# Reading an antibody interface on a Klebsiella cytosolic protein, edit by edit

The surface covered by this antibody Fv centered on two phenylalanine-bearing loops of the target, flanked by strands and a short helical stretch carrying an arginine. The target was a cytosolic protein from Klebsiella, possibly a single domain of it. Every structure and binding outcome here was computed, and nothing was measured.

Target sequence: MGPVGITRKWDSFRLSDGRKNIVKIEFNDQGSVSVITVTSTVFEFRRHNRAIDVALFLTPEITSQSSGFFIMKTILSGKTHHALRAYKHLIREAKQ

Starting Fv: VH: QVQLQESGPGLVKPSETLSLTCAVSGYSISSGPAWGWIRQPPGKGLEWIGSIAYNGKTDYNPSLKSRVTISVDTSKNQFSLKLSSVTAADTAVYYCAGLDEGDYGAFNWGQGTLVTVSS VL: QSVLTQPPSVSAAPGQKVTISCSGSSSNIGGNGVSWYQQLPGTAPKKLIYDNDQRPSGIPDRFSGSKSGTSATLGITGLQTGDEADYYCGTPDEKYGYVFGGGTKLEIK

Predicted structure:
Amino acid sequence: MGPVGITRKWDSFRLSDGRKNIVKIEFNDQGSVSVITVTSTVFEFRRHNRAIDVALFLTPEITSQSSGFFIMKTILSGKTHHALRAYKHLIREAKQ
Amino acid sequence: QVQLQESGPGLVKPSETLSLTCAVSGYSISSGPAWGWIRQPPGKGLEWIGSIAYNGKTDYNPSLKSRVTISVDTSKNQFSLKLSSVTAADTAVYYCAGLDEGDYGAFNWGQGTLVTVSS
Amino acid sequence: QSVLTQPPSVSAAPGQKVTISCSGSSSNIGGNGVSWYQQLPGTAPKKLIYDNDQRPSGIPDRFSGSKSGTSATLGITGLQTGDEADYYCGTPDEKYGYVFGGGTKLEIK
């Protein structure tokens, strides 16, 4: 459970290799809707994109928006039940 | 083992377009995360011009954005820079650079080519 | 004028040590990995440090890097005359894409 603004909960997962952070996945429970932020450097573009693609395929109820160039950021959002499923898929795929 | 080599005219007239090509060897350009151009006016510091990512997305220095185009030709394993409407202020050594796969968070640099803008 | 601020020059004697600072903000150094580049006279820059403190293969351990908050530091020990060069920090920036410091000339006296 991380910091919250109003009434939200958050959780995070970080894949790292020694000192290098490979992917960070943050879950922000906003009530009926939740937001997931996936952050990677551009060096991890294959892992980043694969994880996003699988999560969207398996949880088609959520939407995504990507931004950034050197630091890639993908924000996924939808109803909290669907977002929780997507979060688990993201973590599983990031580990592979 | 990645090697980068700039090529193009060393002299460009004012108001014309500066055009450079970077040949990449020892590494497939489509395998790298991003490729870019950096310049250095004589006796001065480094200025990032822009970069192009694995998926064709570009990012440009806001001060140059209206005049810059970076593109990739994967069949030739090359990427290029076009800088339009040049003035004497664009006289610089131009470097191509790349971010290869792995743990490196820094640019690998070409040797540089001086481009002089003069009438 | 550089988004990242470096001292214009530093000097030290052979065998001594020196540090070179790079000061930025939360939109660049504060949120991103910092790289250092060495530019020997008349040559292209060469990567020296990446991701704050990592050395590429072939860079001796007398070169070191660190980051604290919005500032980064390059350390060089056992100074040799061949270290006389310009040193630049660089990092992504939320607004400007990629930014470099103004450069620091290292003189070996």
């Amino acid at each position: 459970m991380g910091p919250v603004g109003i009434t939200r909960k958050w959780d995070s997962f970080r894949l790292s290799d020694g000192r290098k952070n490979i992917v960070k996945i943050e879950f922000n429970d906003q009530g009926s809707v939740s937001v997931i932020t996936v952050t990677s450097t551009v060096f991890e573009f294959r892992r980043h994109n694969r994880a996003i693609d699988v999560a969207l395929f398996l949880t088609p109820e959520i939407t995504s928006q990507s931004s950034g160039f050197f630091i890639m950021k993908t924000i996924l959002s939808g109803k909290t039940h669907h977002a929780l499923r997507a979060y688990k898929h993201l973590i599983r795929e990031a580990k592979q | 083992q990645v090697q980068l080599q700039e090529s193009g005219p060393g002299l460009v007239k004012p108001s014309e377009t500066l055009s450079l090509t970077c040949a990449v060897s020892g590494y497939s350009i489509s395998s790298g995360p991003a490729w870019g151009w950096i310049r250095q006016p004589p006796g001065k510091g480094l200025e990032w011009i822009g970069s192009i990512a694995y998926n064709g997305k570009t990012d440009y220095n806001p001060s140059l954005k209206s005049r810059v185009t970076i593109s990739v030709d994967t069949s030739k394993n090359q990427f290029s820079l076009k800088l339009s409407s040049v003035t004497a202020a664009d006289t610089a050594v131009y470097y191509c650079a790349g971010l290869d796969e792995g743990d490196y968070g820094a640019f690998n640099w070409g040797q540089g080519t001086l481009v002089t803008v003069s009438s | 004028q550089s988004v990242l601020t470096q001292p214009p020059s530093v000097s030290a004697a052979p065998g001594q040590k020196v540090t070179i600072s790079c000061s930025g903000s939360s939109s660049n150094i504060g949120g991103n990995g910092v790289s250092w580049y060495q530019q020997l006279p008349g040559t292209a820059p060469k990567k020296l440090i990446y991701d704050n403190d990592q050395r590429p293969s072939g860079i001796p351990d007398r070169f070191s890097g660190s980051k604290s908050g919005t500032s980064a530091t390059l350390g060089i020990t056992g100074l040799q005359t061949g270290d006389e060069a310009d040193y630049y920090c660089g990092t992504p920036d939320e607004k400007y894409g990629y930014v470099f410091g103004g450069g620091t000339k290292l003189e070996i006296k």

Numbering runs sequentially along each chain, not by an antibody scheme. At the start, the heavy chain covered target V42, F43, F45 and F69 and formed a salt bridge with target R46. Both chains met at target F70, and the light chain reached target I71. Each step was compared with the baseline, meaning the best design up to that point.

## Step 1: Heavy-chain L99A

Heavy-chain L99, in CDR-H3, rested against target F43 and F70. With L99A, the predicted result was an improvement in binding, and this became the baseline.

Alanine kept the F43 contact and gave up F70. Leucine may have crowded these rings, so that a methyl group suited the space better.

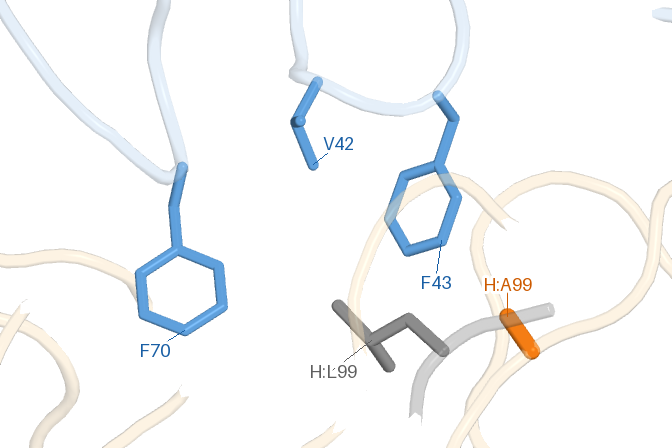
Heavy-chain L99A with target V42, F43 and F70; close-ups show the old side chain in gray, the new in orange and target residues in blue. Here and below, any dashes link polar atoms that lie close in one sampled model; the description keeps to bonds found in a majority of the models.

## Step 2: Heavy-chain E101S

Heavy-chain E101, in CDR-H3, formed the salt bridge with target R46. The E101S mutation was predicted to spare affinity, and the baseline stayed.

Serine made no stable target contact, and a bridge between light-chain D53 and target K20 also disappeared. These charge pairs apparently contributed little, perhaps because water competes well for charged groups.

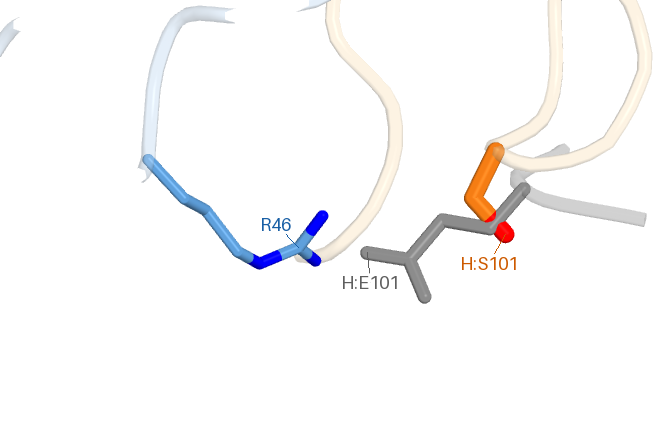
Heavy-chain E101S with target R46, the old binder laid onto the new pose.

## Step 3: Heavy-chain T58I

Heavy-chain T58, in CDR-H2, only grazed target F69. The computed effect of T58I on binding was neutral, so it was not kept.

Isoleucine came no closer to real packing, and heavy-chain A34 lost its contact with F69. The extra hydrocarbon probably had little to bury against.

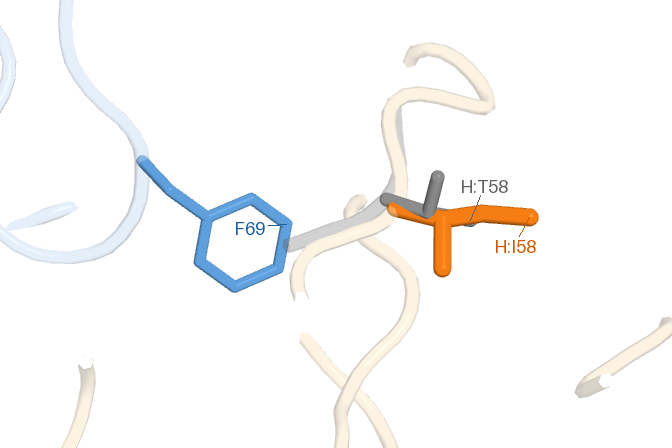
Heavy-chain T58I with target F69.

## Step 4: Light-chain P92I

Light-chain P92, in CDR-L3, lay against target F70 and I71. On P92I, predicted binding went up, and the edit joined the baseline.

Isoleucine held both contacts and added target T41. Elsewhere, light-chain D51 met target K20 and light-chain Q54 met target R19, while heavy-chain F107 left target F70 and the light-chain D53 bridge to K20 broke. A branched aliphatic side chain plausibly filled this hydrophobic spot better, though the wider shifts may also have mattered.

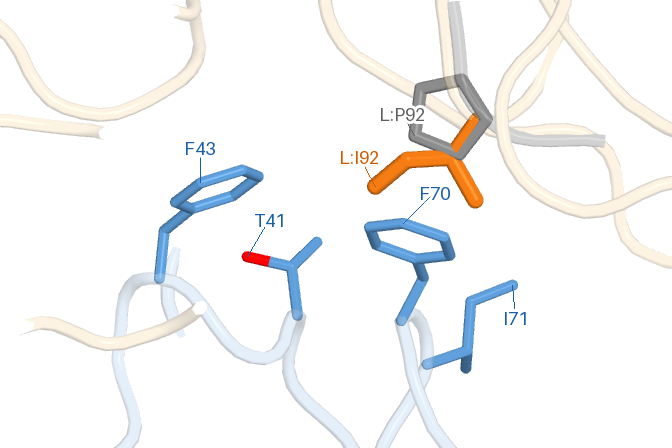
Light-chain P92I with target T41, F43, F70 and I71, the old binder laid onto the new pose.

## Step 5: Heavy-chain P33F and I52V

Heavy-chain P33, in CDR-H1, nestled against target V42, F43 and F45, while heavy-chain I52, in CDR-H2, brushed target F69. Were the binder to take on P33F and I52V, the expected result would be a large loss of binding. Neither was kept.

The complex could no longer be modelled with confidence. Phenylalanine may have been too large for the proline's niche, but the two edits' effects could not be separated.

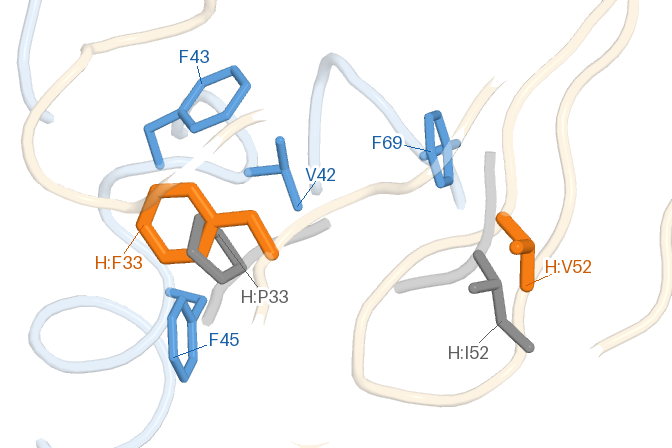
Heavy-chain P33F and I52V with target V42, F43, F45 and F69.

## Step 6: Light-chain I92Y

Light-chain I92 contacted target T41, F70 and I71. The I92Y mutation severely compromised predicted affinity, so isoleucine stayed.

Tyrosine still touched F70 and I71 but missed T41, and heavy-chain Y104 gained contact with target F43. Proline had also missed T41 without faring so badly, which suggests that the long, rigid, polar-tipped ring was itself a poor fit.

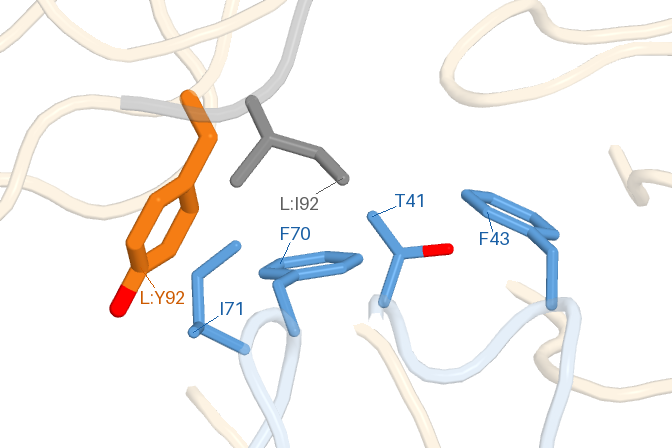
Light-chain I92Y with target T41, F43, F70 and I71.

## Step 7: Heavy-chain Y54V

Heavy-chain Y54, in CDR-H2, lay across target V42, F45 and M72 and hydrogen-bonded to target N49. The modelled effect of Y54V on binding was detrimental, and it was dropped.

Valine had no lasting contact with the target. New packing of heavy-chain K57 on target G68, and of light-chain I92 on target F43, did not compensate. Valine likely lacked the reach for this patch, and it had no hydroxyl to offer N49.

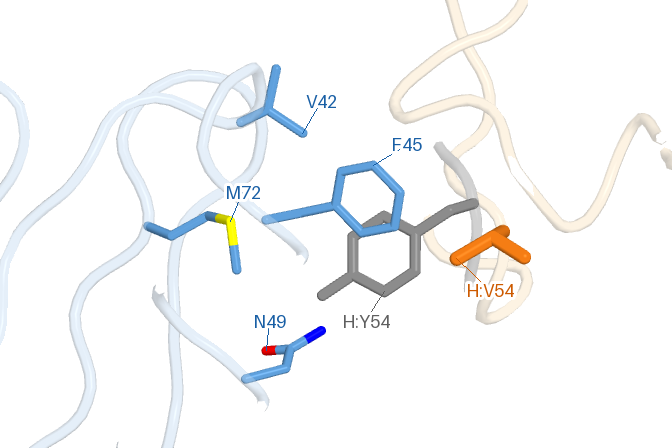
Heavy-chain Y54V with target V42, F45, N49 and M72.

## Step 8: Heavy-chain A53L

Heavy-chain A53, in CDR-H2, sat against target F69. On A53L, predicted binding stayed put, as did the baseline.

Leucine extended to target V42 and F70 as well, and heavy-chain S51 picked up F70, but heavy-chain Y54 lost target M72. The added packing may have been offset by disturbing its neighbor.

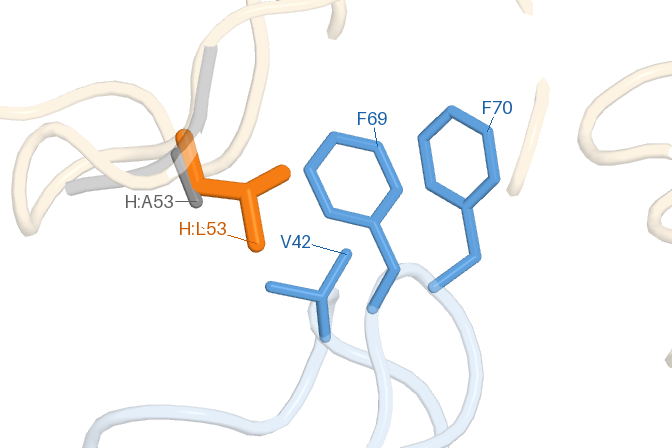
Heavy-chain A53L with target V42, F69 and F70.

## Step 9: Light-chain G33P

Light-chain G33, in CDR-L1, had no consistent target contact. With G33P, the expected result was essentially no change in binding, and glycine was retained.

Proline touched target T41 and heavy-chain Y104 reached target E44, while light-chain Q54 let go of target R19. This looked like an even trade of peripheral contacts.

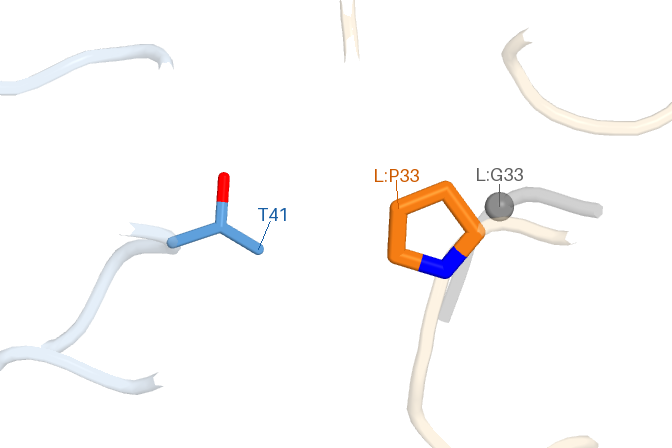
Light-chain G33P with target T41.

## Step 10: Heavy-chain S51R

Heavy-chain S51, in CDR-H2, was tucked against target F69. The S51R mutation was predicted to compromise affinity badly and was discarded.

No reliable bound arrangement emerged, leaving no new contacts to inspect. A long, charged arginine probably could not fit where a small serine had met an aromatic ring.

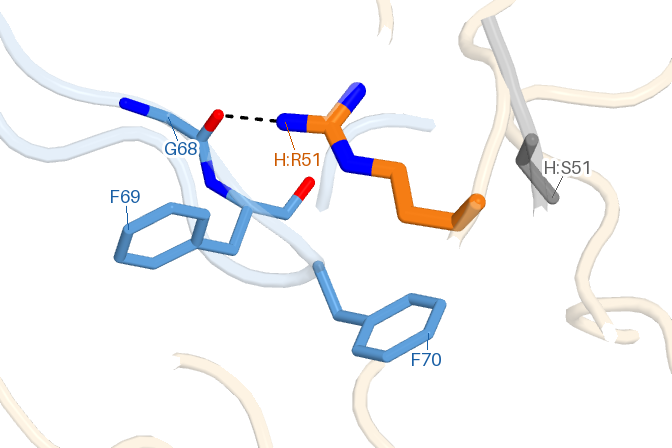
Heavy-chain S51R with target G68, F69 and F70.

## Step 11: Heavy-chain Y27L

Heavy-chain Y27, in CDR-H1, made only glancing contact with target R46. The predicted effect of Y27L on binding was neutral, and the baseline was unchanged.

Leucine did not engage the target in any sustained way. The tyrosine had presumably been too marginal to be missed.

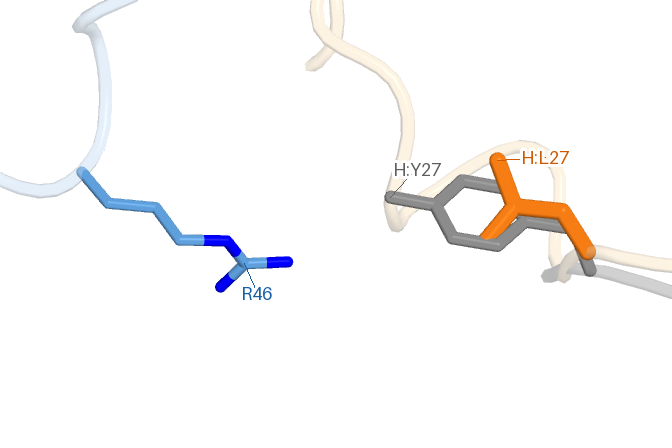
Heavy-chain Y27L with target R46.

## Step 12: Heavy-chain E101D and light-chain N32L

Heavy-chain E101 still bridged to target R46, and light-chain N32, in CDR-L1, now only skimmed target T41 and I71. On E101D with N32L, computed binding went up, and both entered the baseline.

The shorter aspartate preserved the salt bridge. Leucine settled against I71, as did light-chain E94. Replacing a polar amide beside an isoleucine with hydrocarbon makes chemical sense, but neither edit was tested alone, so the gain belonged to the pair.

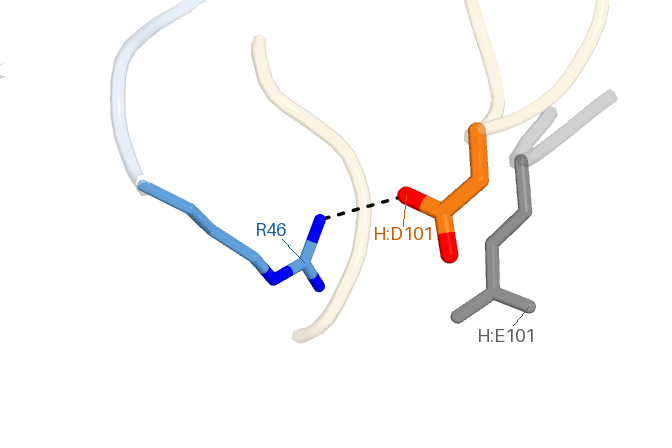
Heavy-chain E101D with target R46.

## Step 13: Light-chain G97W

Light-chain G97, in CDR-L3, was just within reach of target F70. Were the binder to take on G97W, the predicted result would be a large loss of binding. Glycine stayed.

Tryptophan still only brushed F70, while heavy-chain Y104 gained contacts with target K20 and E44. Those contacts did not explain the drop. The loop may have needed glycine's backbone freedom, or lacked room for an indole.

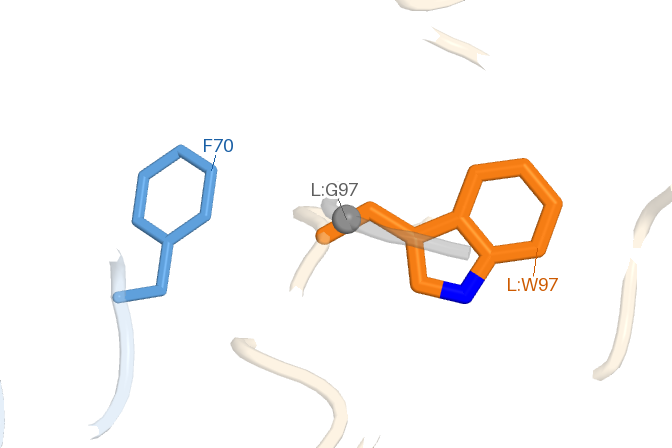
Light-chain G97W with target F70.

## Step 14: Light-chain L32K

Light-chain L32 leaned on target I71. The L32K mutation compromised modelled affinity and was not carried forward.

Lysine still touched I71, but light-chain E94 no longer did. Although lysine's hydrocarbon stem can pack, its charged tip probably suited this nonpolar spot less well than leucine.

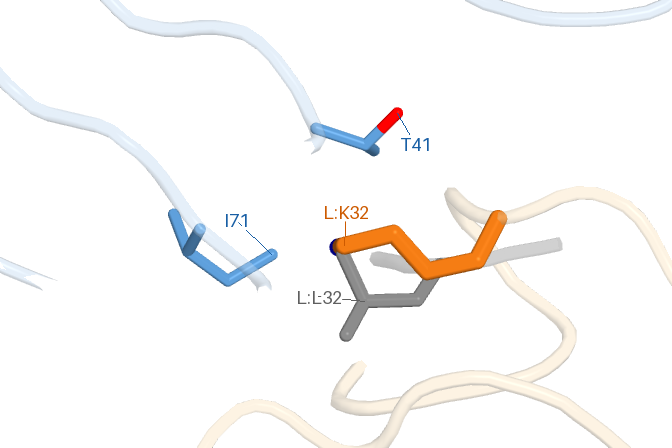
Light-chain L32K with target T41 and I71.

## Step 15: Heavy-chain I52V and light-chain Y98D

Heavy-chain I52 grazed target F69, and light-chain Y98, in CDR-L3, pressed against target F70. The predicted effect of I52V with Y98D on binding was detrimental, so the baseline held.

Valine remained marginal to F69 and aspartate still touched F70, but light-chain I92 lost target I71. Putting a carboxylate in place of a ring beside F70 was the likelier problem. However, I52V appeared in this step and step 5 and never alone, so it could not be cleared.

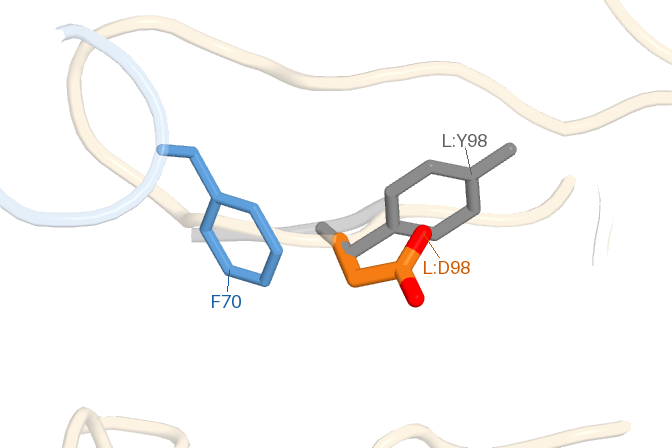
Light-chain Y98D with target F70.

## Step 16: Heavy-chain Y104F

Heavy-chain Y104, in CDR-H3, rested on target F43. On Y104F, expected binding stayed put, and tyrosine was kept.

Phenylalanine maintained the F43 contact and also touched target R19 and E44. The hydroxyl seemed dispensable, and the extra contacts brought no evident benefit.

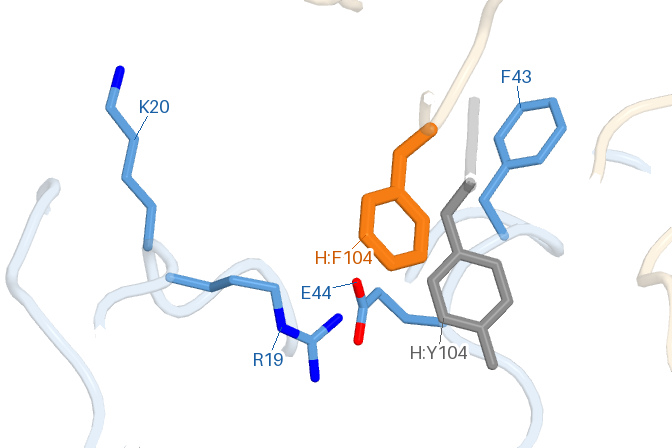
Heavy-chain Y104F with target R19, K20, F43 and E44.

## Step 17: Heavy-chain T58V

Heavy-chain T58 still sat at the fringe of target F69. With T58V, the computed result was no real change in binding, and the edit was set aside.

Valine, nearly threonine's shape without the hydroxyl, only skimmed F69 too. Together with T58I, this suggested that hydrophobicity here mattered little.

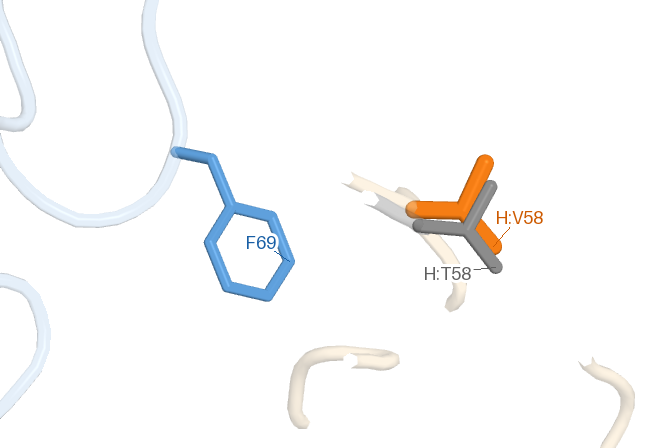
Heavy-chain T58V with target F69.

## Step 18: Light-chain D53L

Light-chain D53, in CDR-L2, had a faint contact with target R19. The D53L mutation spared predicted affinity and was not adopted.

Leucine made no persistent target contact. The aspartate's earlier bridge to target K20 was already gone, so there was probably little to lose.

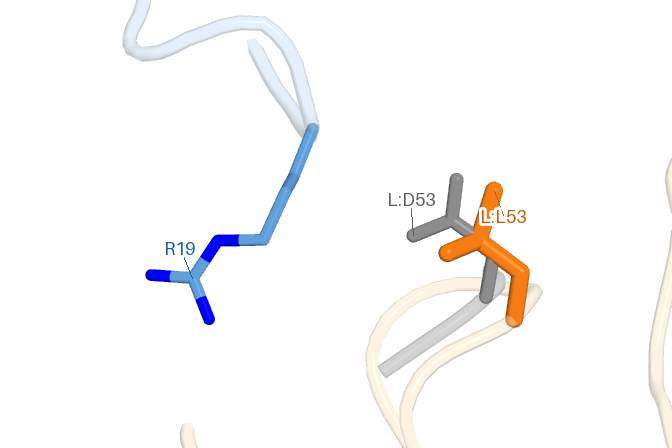
Light-chain D53L with target R19.

## The final design and what the target wants

The best design was the baseline from step 12, carrying heavy-chain L99A and E101D and light-chain N32L and P92I. It was predicted to bind far better than the starting Fv, with a confidently modelled interface.

Final Fv: VH: QVQLQESGPGLVKPSETLSLTCAVSGYSISSGPAWGWIRQPPGKGLEWIGSIAYNGKTDYNPSLKSRVTISVDTSKNQFSLKLSSVTAADTAVYYCAGADDGDYGAFNWGQGTLVTVSS VL: QSVLTQPPSVSAAPGQKVTISCSGSSSNIGGLGVSWYQQLPGTAPKKLIYDNDQRPSGIPDRFSGSKSGTSATLGITGLQTGDEADYYCGTIDEKYGYVFGGGTKLEIK

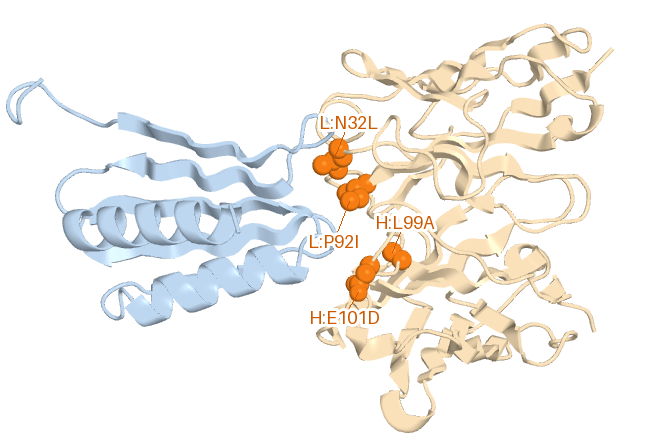
The whole final complex, with the target in pale blue, the binder in pale orange and side chains that differ from the start as orange spheres.

The predictions favored close, uncrowded packing on the target's two hydrophobic loops. On the stretch from target V42 to F45, that meant alanine over leucine at heavy-chain 99, with compact heavy-chain P33 retained. Tyrosine at heavy-chain 54 spanned the patch and hydrogen-bonded to target N49, while either tyrosine or phenylalanine served at heavy-chain 104. Target F69 was cradled by small residues, including heavy-chain A34, S51 and A53, though the last tolerated leucine.

Around target F70 and I71, the predictions favored aliphatic side chains, namely isoleucine at light-chain 92 and leucine at light-chain 32. Heavy-chain W48 and light-chain Y98 supplied rings against F70.

Charge pairs seemed secondary. The final design bridged heavy-chain D101 to target R46 and light-chain D51 to target K20, but removing the R46 bridge earlier had left predicted binding about level. Heavy-chain 27 and 58 and light-chain 33 and 53 were indifferent to the edits tried.

The predictions disfavored large side chains at heavy-chain 51 and light-chain 92 and 97, shortening heavy-chain Y54, and lysine at light-chain 32. Evidence from paired edits also cautioned against bulk at heavy-chain 33 and charge at light-chain 98. Throughout, extra contacts were a poor guide to predicted binding, and a side chain's fit to the available space appeared to matter more.